# Refining a nanobody against 7,8-dihydroneopterin aldolase

The target is bacterial 7,8-dihydroneopterin aldolase, an enzyme of folate biosynthesis. The site is a largely helical surface, bordered by loops, where leucines and alanines lie among polar and acidic side chains.

Target sequence: MEPGSQDRISVRGMLFLARHGVNLDERLEPQPFEIDVDLHKNLSGASASDELADTIDYSALFSLVGTIVEGQSFRLIESLAAAIADAVLAETDATAVDVRVRKPRAPLPGPFETVEVAIHRDRAE

Starting nanobody: QLQLVESGGGLVQAGGSMRLSCAASRNIKSYSLGWHRQAPGKQRELVAKIVLQYTYYADSVKGRFTISRDNTKNTVYLQMNSLKVEDTAVYYCAAYNMKRSEEYWGQGTQVTVSS

Here is the predicted structure of the unmutated complex.
């Protein structure tokens, strides 16, 4: 296993009010969504250089995710997760990304903590 | 070294429409793009942003403003409809590329909406 091959940067628990769901009321009324993003990137360069330009700006990543979550209204949180992954891979030099979307107020018929969709995407050529 | 130049601003009556343009000195394909505005005595605020095919609008302009891009002309646009006096501000074009830690701003164009 090469040094740094399992390195990652994560921003977890990003909370947004947004309108994603198949039901009409879900698309009209905002509800909470919680987002985790793991970026896979060799961090040896940033570790050695101590330069911001050699890593990924957490603040910029948070803003990018917010742009997608708050700017769109998807029927499926699978689509939301895919859109976030697409944007992260387009806007960063990460080699792969994991995206988790949690929907704690999903309209299920009984008690639960949350519904979560998790997506992994490798950089395509 | 990316230079951004806004144009299309000016005076317009409330209820009117105006289109802002932002010409880039180089290819903008790899950039996310935005329009910000700053009214007198207020902080600069994000108005609209485009990342890939995804758009974002501030609540105050949603349904009235449309951001678009033409990569072949290296230009980003802001179509502003149903203008209100509170839309009066200097409008700034911005381009950001997170891979290169790059952020560029235009010098701004004044939009004045009169009643």
């Amino acid at each position: 296993m090469e040094p740094g091959s399992q390195d990652r940067i994560s921003v977890r628990g990003m909370l947004f009010l947004a309108r994603h769901g198949v039901n009409l009321d879900e698309r009209l009324e905002p509800q909470p969504f919680e987002i985790d993003v793991d970026l896979h990137k060799n961090l040896s360069g940033a570790s050695a250089s101590d330069e911001l330009a050699d890593t990924i700006d957490y603040s910029a990543l948070f803003s990018l995710v917010g742009t997608i979550v708050e700017g769109q209204s998807f029927r499926l949180i699978e689509s939301l997760a895919a859109a976030i992954a697409d944007a992260v891979l387009a806007e960063t030099d990460a080699t792969a990304v994991d995206v988790r979307v949690r929907k704690p107020r999903a309209p299920l018929p009984g008690p639960f903590e949350t519904v979560e969709v998790a997506i992994h995407r490798d950089r395509a050529e | 070294q990316l230079q951004l130049v806004e144009s299309g601003g000016g005076l317009v009556q409330a209820g009117g429409s105006m289109r802002l343009s932002c010409a880039a000195s180089r290819n903008i394909k790899s950039y996310s793009l935005g329009w910000h505005r700053q009214a007198p005595g207020k902080q600069r605020e994000l108005v609209a942003k485009i990342v890939l095919q995804y758009t974002y609008y501030a609540d105050s302009v949603k349904g009235r403003f449309t951001i678009s891009r033409d990569n072949t002309k290296n230009t980003v646009y802001l179509q502003m409809n149903s203008l209100k006096v509170e839309d009066t501000a200097v409008y700034y074009c911005a381009a950001y590329n997170m891979k290169r830690s790059e952020e560029y701003w235009g010098q701004g164009t004044q939009v004045t909406v009169s009643s």

The nanobody approaches mainly through its CDR2 and CDR3 loops. In CDR2, V51 rests against target L64 and E91, L52 against target D86, A87 and A90, and Y54 against target I68, Q72, F74 and A83. In CDR3, M98 meets target A60, L64 and E91, with K99 beside it on target E91 and T92.

All structures here are computed models, so every effect on binding is a prediction rather than a measurement. Each variant is made from, and compared with, the working design, the best sequence so far. Mutations always refer to the nanobody.

## S32N and S101N

This pair is predicted to improve binding. The serines, at position 32 in CDR1 and 101 in CDR3, only graze target E91 and A53, respectively. N32 forms a hydrogen bond to target E91, and N101 forms one to the backbone of target L52. Elsewhere, nanobody L52 trades target D86 for E91, while nanobody K99 loses both its backbone hydrogen bond to E91 and its proximity to the positive target R123.

Asparagine's longer reach plausibly helps, although neither mutation can be credited alone. Both enter the working design.

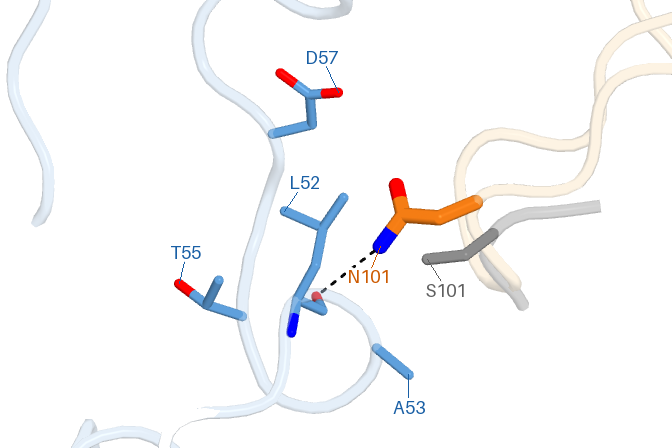
S101N is shown with the old side chain in gray, the new one in orange, and target L52, A53, T55 and D57 in blue. In every panel, a dashed line is a polar contact in that particular model; the text counts only contacts that most of the models share.

## V51Q and K99H

The variant is far inferior by the score. In the working design, V51 touches target L64, T67 and E91, and K99 lies against target E91 and T92. After mutation, the nanobody cannot be placed reliably, so there are no new contacts to interpret. This comparison cannot divide the blame, and neither mutation is kept.

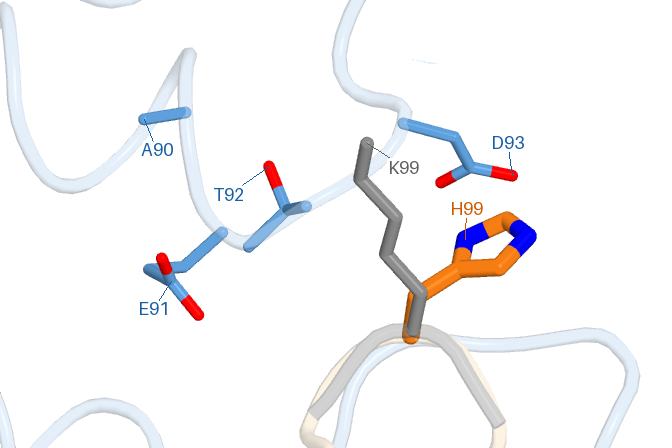
K99H appears beside target A90, E91, T92 and D93.

## K99H

On its own, K99H is predicted to impair binding severely. Again no dependable pose emerges, so this mutation suffices to unsettle the model without V51Q. Lysine offers a flexible chain to lie along target E91 and T92, and a positive charge in an acidic neighborhood. The shorter, mostly neutral histidine probably replaces neither feature. K99 stays.

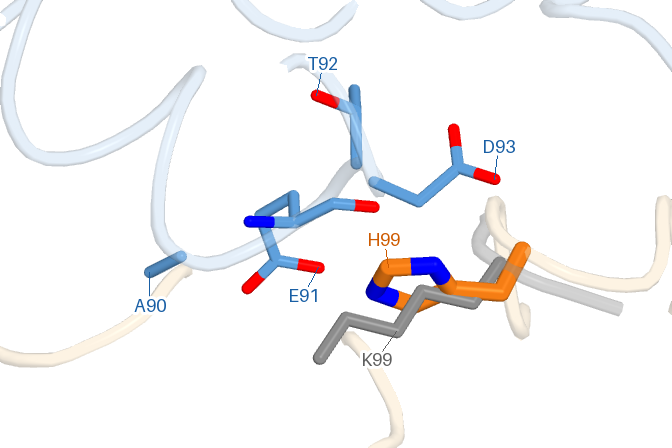
The single mutation K99H is drawn with target residues A90 through D93.

## N32Y, K49Q and Y54F

Together, these mutations are predicted to be highly damaging. Beforehand, N32 hydrogen-bonds to target E91, K49 in CDR2 brushes target S63 and T67, and Y54 contacts target I68, Q72 and A83. The variant adds bulk, removes a charge and deletes a hydroxyl all at once. Its position on the target is uncertain, leaving the cause unresolved, and it is discarded.

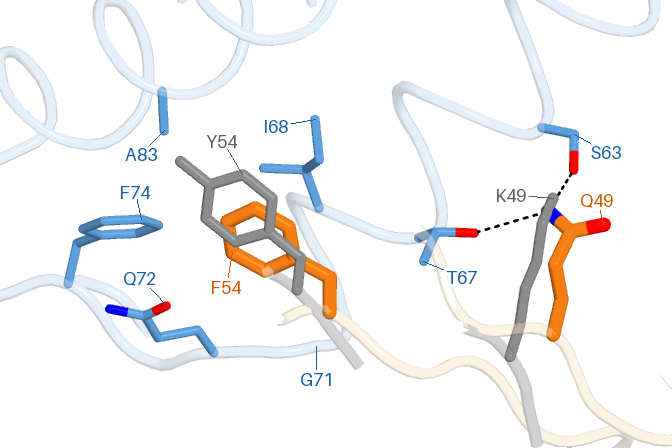
Y54F and K49Q are shown among target S63, T67, I68, Q72, F74 and A83.

## Y56L

Leucine at this CDR2 position is predicted to be advantageous. It touches target T67 and E70, just as tyrosine does. The difference appears at nanobody K49, which now lies against target T67 and hydrogen-bonds to both T67 and the backbone of target S63.

A reasonable inference is that the smaller side chain preserves local packing while letting its neighbor settle closer. Y56L is carried forward.

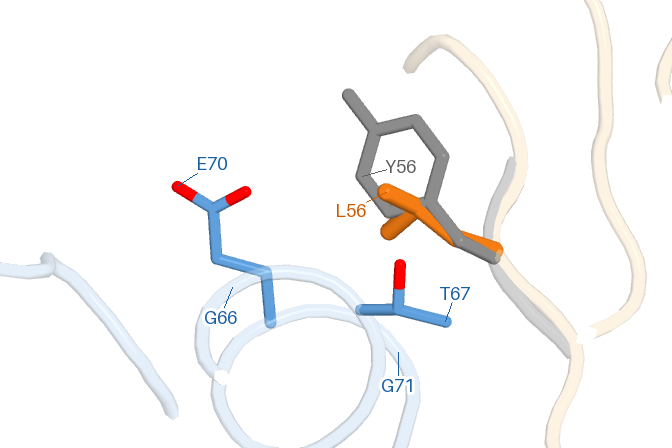
Y56L is shown next to target G66, T67, E70 and G71.

## K49N

K49N is predicted to be tolerated, with essentially no change in standing. Asparagine retains the hydrogen bond to target T67 but gives up lysine's packing there and its bond to the target S63 backbone. Meanwhile, nanobody Y96 gains a hydrogen bond to target D57, which may offset the losses. A positive charge seems dispensable here, but with no gain the working design retains K49.

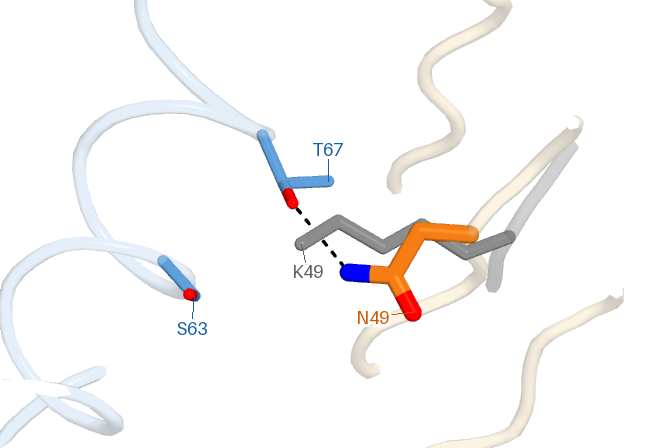
K49N is drawn with target S63 and T67.

## M98N

This CDR3 mutation is predicted to impair binding greatly. Methionine spreads across target A60, L61, L64, E91 and T92, whereas asparagine only skims A60 and E91. Nanobody K49 also loses some of its contacts, and nanobody Y96 leaves target A60.

A short polar amide is probably a poor substitute for a long, flexible, nonpolar chain on this leucine-lined patch. M98 remains.

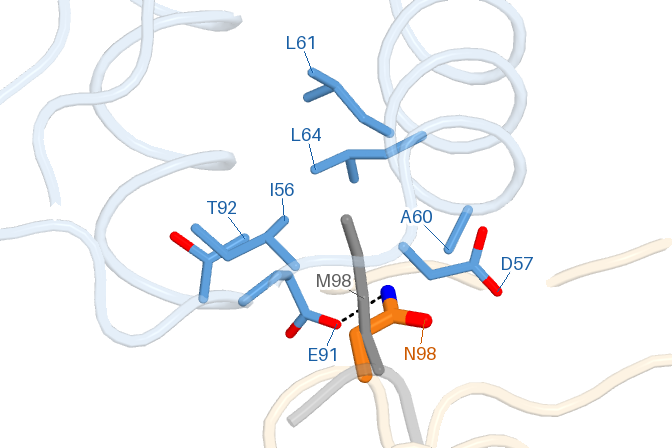
M98N is shown amid target A60, L61, L64, E91 and T92.

## Y54Q, T55S and K99Y

By the score, this combination is far inferior. It alters the ring that meets target I68, Q72 and A83, the CDR2 residue whose backbone bonds to target Q72, and the lysine on target E91 and T92. No trustworthy arrangement of the complex results. Given K99H, losing the lysine is a plausible cause, but the other mutations may contribute. None is adopted.

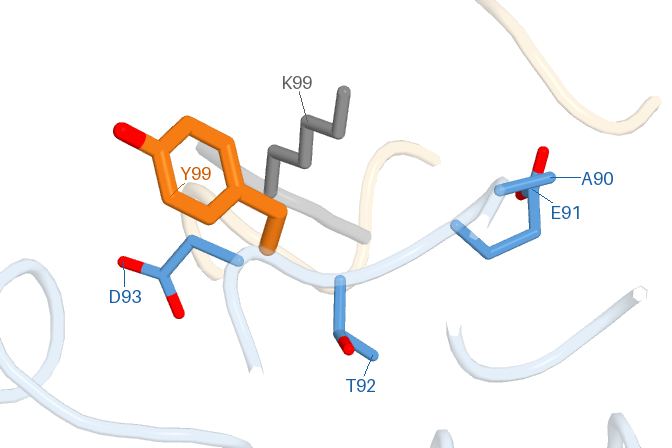
K99Y, with the variant laid onto the working design's pose, appears beside target A90, E91, T92 and D93.

## N32S, V51Q and N97L

This variant is superior by the score. Restoring S32 removes that position's hydrogen bond to target E91, but Q51 now supplies one while preserving valine's contact with target L64. Position 97 in CDR3 makes no persistent target contact as either residue. Nanobody K49 loses its packing on target T67, and nanobody Y54 its contact with target A83.

Glutamine may suit this spot because its methylene groups can lie against leucine while its amide reaches glutamate. Its contribution is not isolated, however, and L97 could act indirectly. All three mutations join the working design.

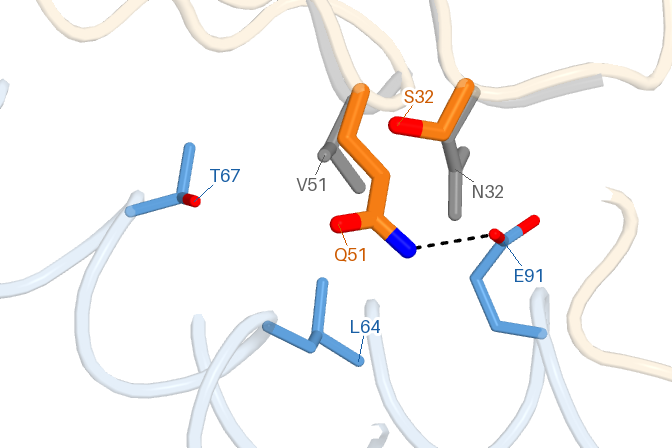
V51Q and N32S are shown with target L64, T67 and E91.

## T55D, Y96A and M98E

The three mutations are predicted to be severely damaging. In the working design, T55 bonds through its backbone to target Q72, Y96 in CDR3 touches target A60, and M98 covers target A60, L61, L64 and E91. The variant has no reliable docked structure. Placing glutamate by those leucines and the acidic E91 is a likely liability, though it is not tested alone. The working design stands.

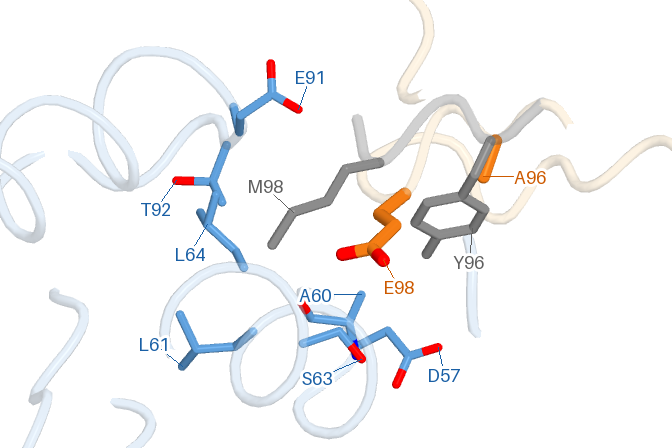
M98E and Y96A, with the variant laid onto the working design's pose, are drawn near target D57, A60, L61, L64 and E91.

## Y96A

Taken alone, Y96A is predicted to leave binding about unchanged. Alanine loses the ring's contact with target A60, while nanobody K99 regains a backbone hydrogen bond to target E91. The ring thus appears dispensable, which points toward T55D, M98E or the combination in the preceding variant. Y96 is retained, since its removal brings no clear benefit.

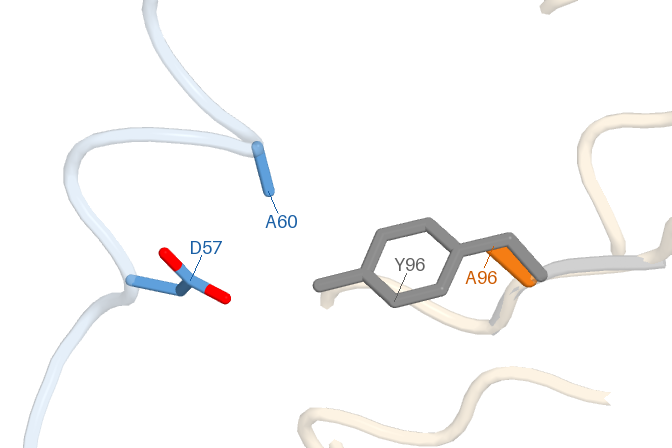
Y96A is shown beside target D57 and A60.

## M98S

Serine here is predicted to impair binding sharply. It makes only glancing contact with target D57 and A60, abandoning methionine's packing against target L61, L64 and E91. New hydrogen bonds from nanobody K49 to target S63 and from nanobody Y96 to target D57 do not compensate. As with asparagine, lost nonpolar coverage is the likely cost, and M98 stays.

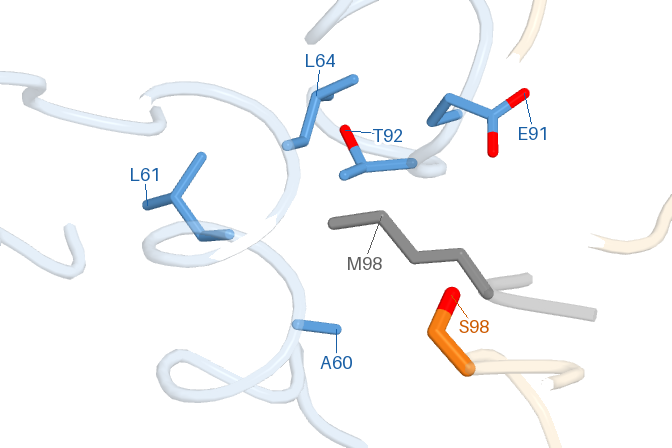
M98S is drawn with target A60, L61, L64, E91 and T92.

## Q51Y

The tyrosine variant is inferior by the score. Like glutamine, it touches target L64 and hydrogen-bonds to target E91, but its neighbors rearrange. Nanobody L52 loses target A87, A90 and E91, while nanobody Y54 gains target T67, G71 and F74.

The bulky ring may tilt CDR2 away from one helix, so that preserving a residue's own contacts is not enough. Q51 is kept.

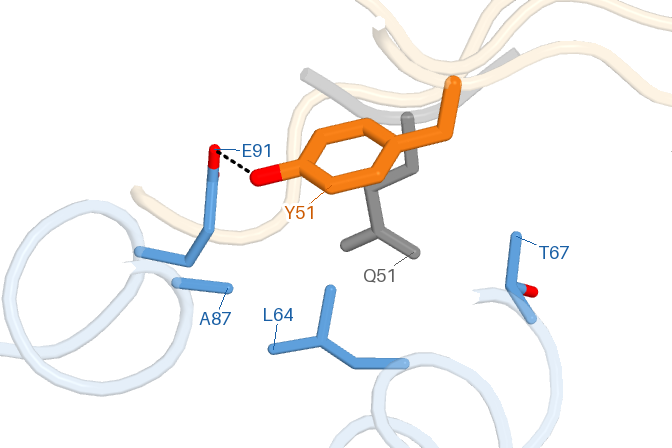
Q51Y is shown among target L64, T67, A87 and E91.

## Q51V and L56Y

Restoring these two starting residues is predicted to be strongly damaging. Valine contacts target L64, I68 and E91 but cannot make glutamine's hydrogen bond, although nanobody S32 picks one up with E91. Tyrosine adds target G71 to its contacts with T67 and E70, yet nanobody K49 loses its bond to T67.

The result fits the earlier reading of Y56L and may reflect a role for Q51, without separating the two. Neither reversion is adopted.

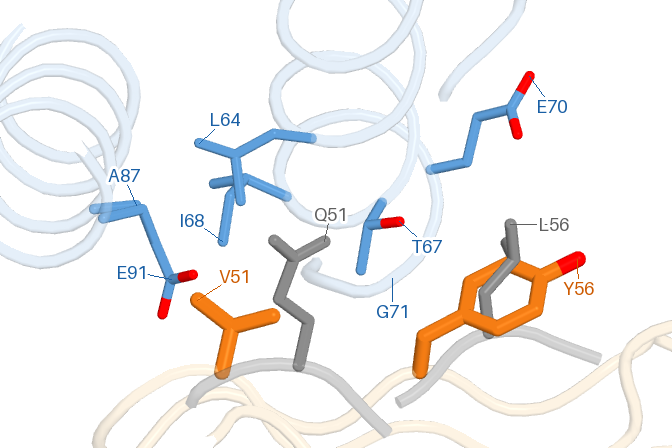
Q51V and L56Y appear with target L64, T67, I68, E70, G71 and E91.

## Q51V, L56Y and M98F

This variant is far inferior to the working design by the score. Phenylalanine keeps methionine's partners and adds target I56 and T92. V51 again lacks the hydrogen bond to target E91, and Y56 lies on target T67 and E70. Broader contact at position 98 does not rescue the reversions, but phenylalanine's own effect remains unknown. The variant is set aside.

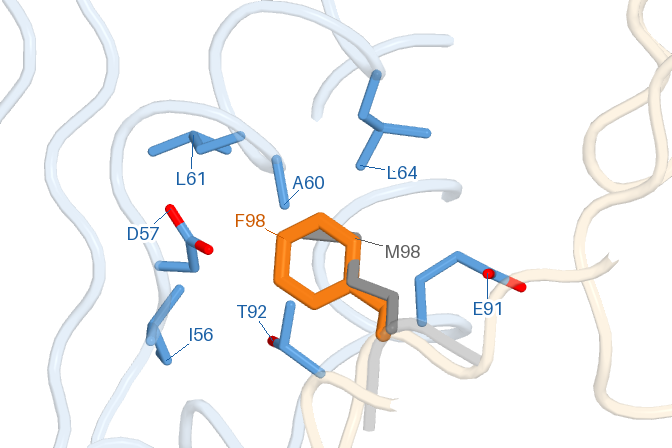
M98F is shown amid target I56, A60, L61, L64, E91 and T92.

## K49A, Q51R and L56K

These CDR2 mutations are predicted to impair binding heavily. They remove the lysine that bonds to target S63 and T67, and put long cations where Q51 meets target L64 and E91 and where L56 meets target T67 and E70. Nearby glutamates might seem to invite positive charges, yet the model finds no convincing placement. Individual effects cannot be assigned, and the working design is unchanged.

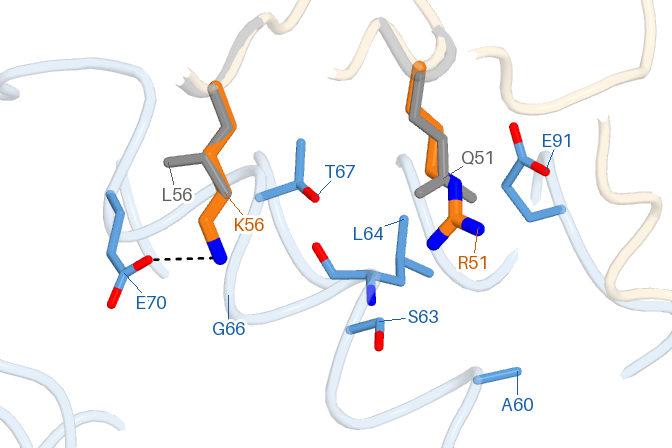
Q51R and L56K are drawn with target S63, L64, T67, E70 and E91.

## The resulting design and the target's preferences

The best design carries V51Q, Y56L, N97L and S101N, with position 32 back at serine. It is far superior to the start by the score, and its interface is modeled with confidence.

Final nanobody: QLQLVESGGGLVQAGGSMRLSCAASRNIKSYSLGWHRQAPGKQRELVAKIQLQYTLYADSVKGRFTISRDNTKNTVYLQMNSLKVEDTAVYYCAAYLMKRNEEYWGQGTQVTVSS

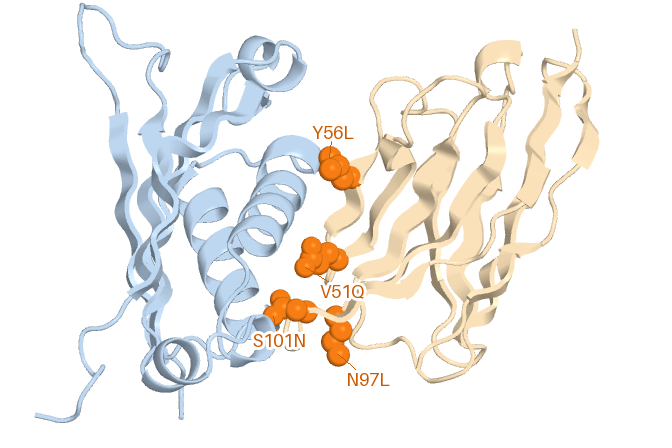
The whole final complex shows the target in pale blue and the nanobody in pale orange, with side chains that differ from the start as orange spheres.

In CDR3, the predictions favor a long nonpolar side chain at position 98, as methionine provides over target A60, L61 and L64, and lysine at 99 alongside target E91. N101 adds a hydrogen bond to the target L52 backbone, although its benefit is seen only in combination.

In CDR2, they favor leucine over tyrosine at 56, and glutamine over tyrosine at 51, where it spans target L64 and E91. Position 49 accepts lysine or asparagine, both hydrogen-bonding to target T67. Nanobody L52, Y54 and T55 complete the interface around target A87, A90, I68 and Q72, but none is mutated alone. The ring of nanobody Y96 appears optional, and the possible repulsion between framework K62 and target R19 is untested.

The predictions argue against short polar residues at nanobody position 98, histidine at 99, and tyrosine at 51 or 56. Overall, they favor covering the target's nonpolar patch while surrounding it with hydrogen bonds, using side chains that leave their neighbors room to reach the surface.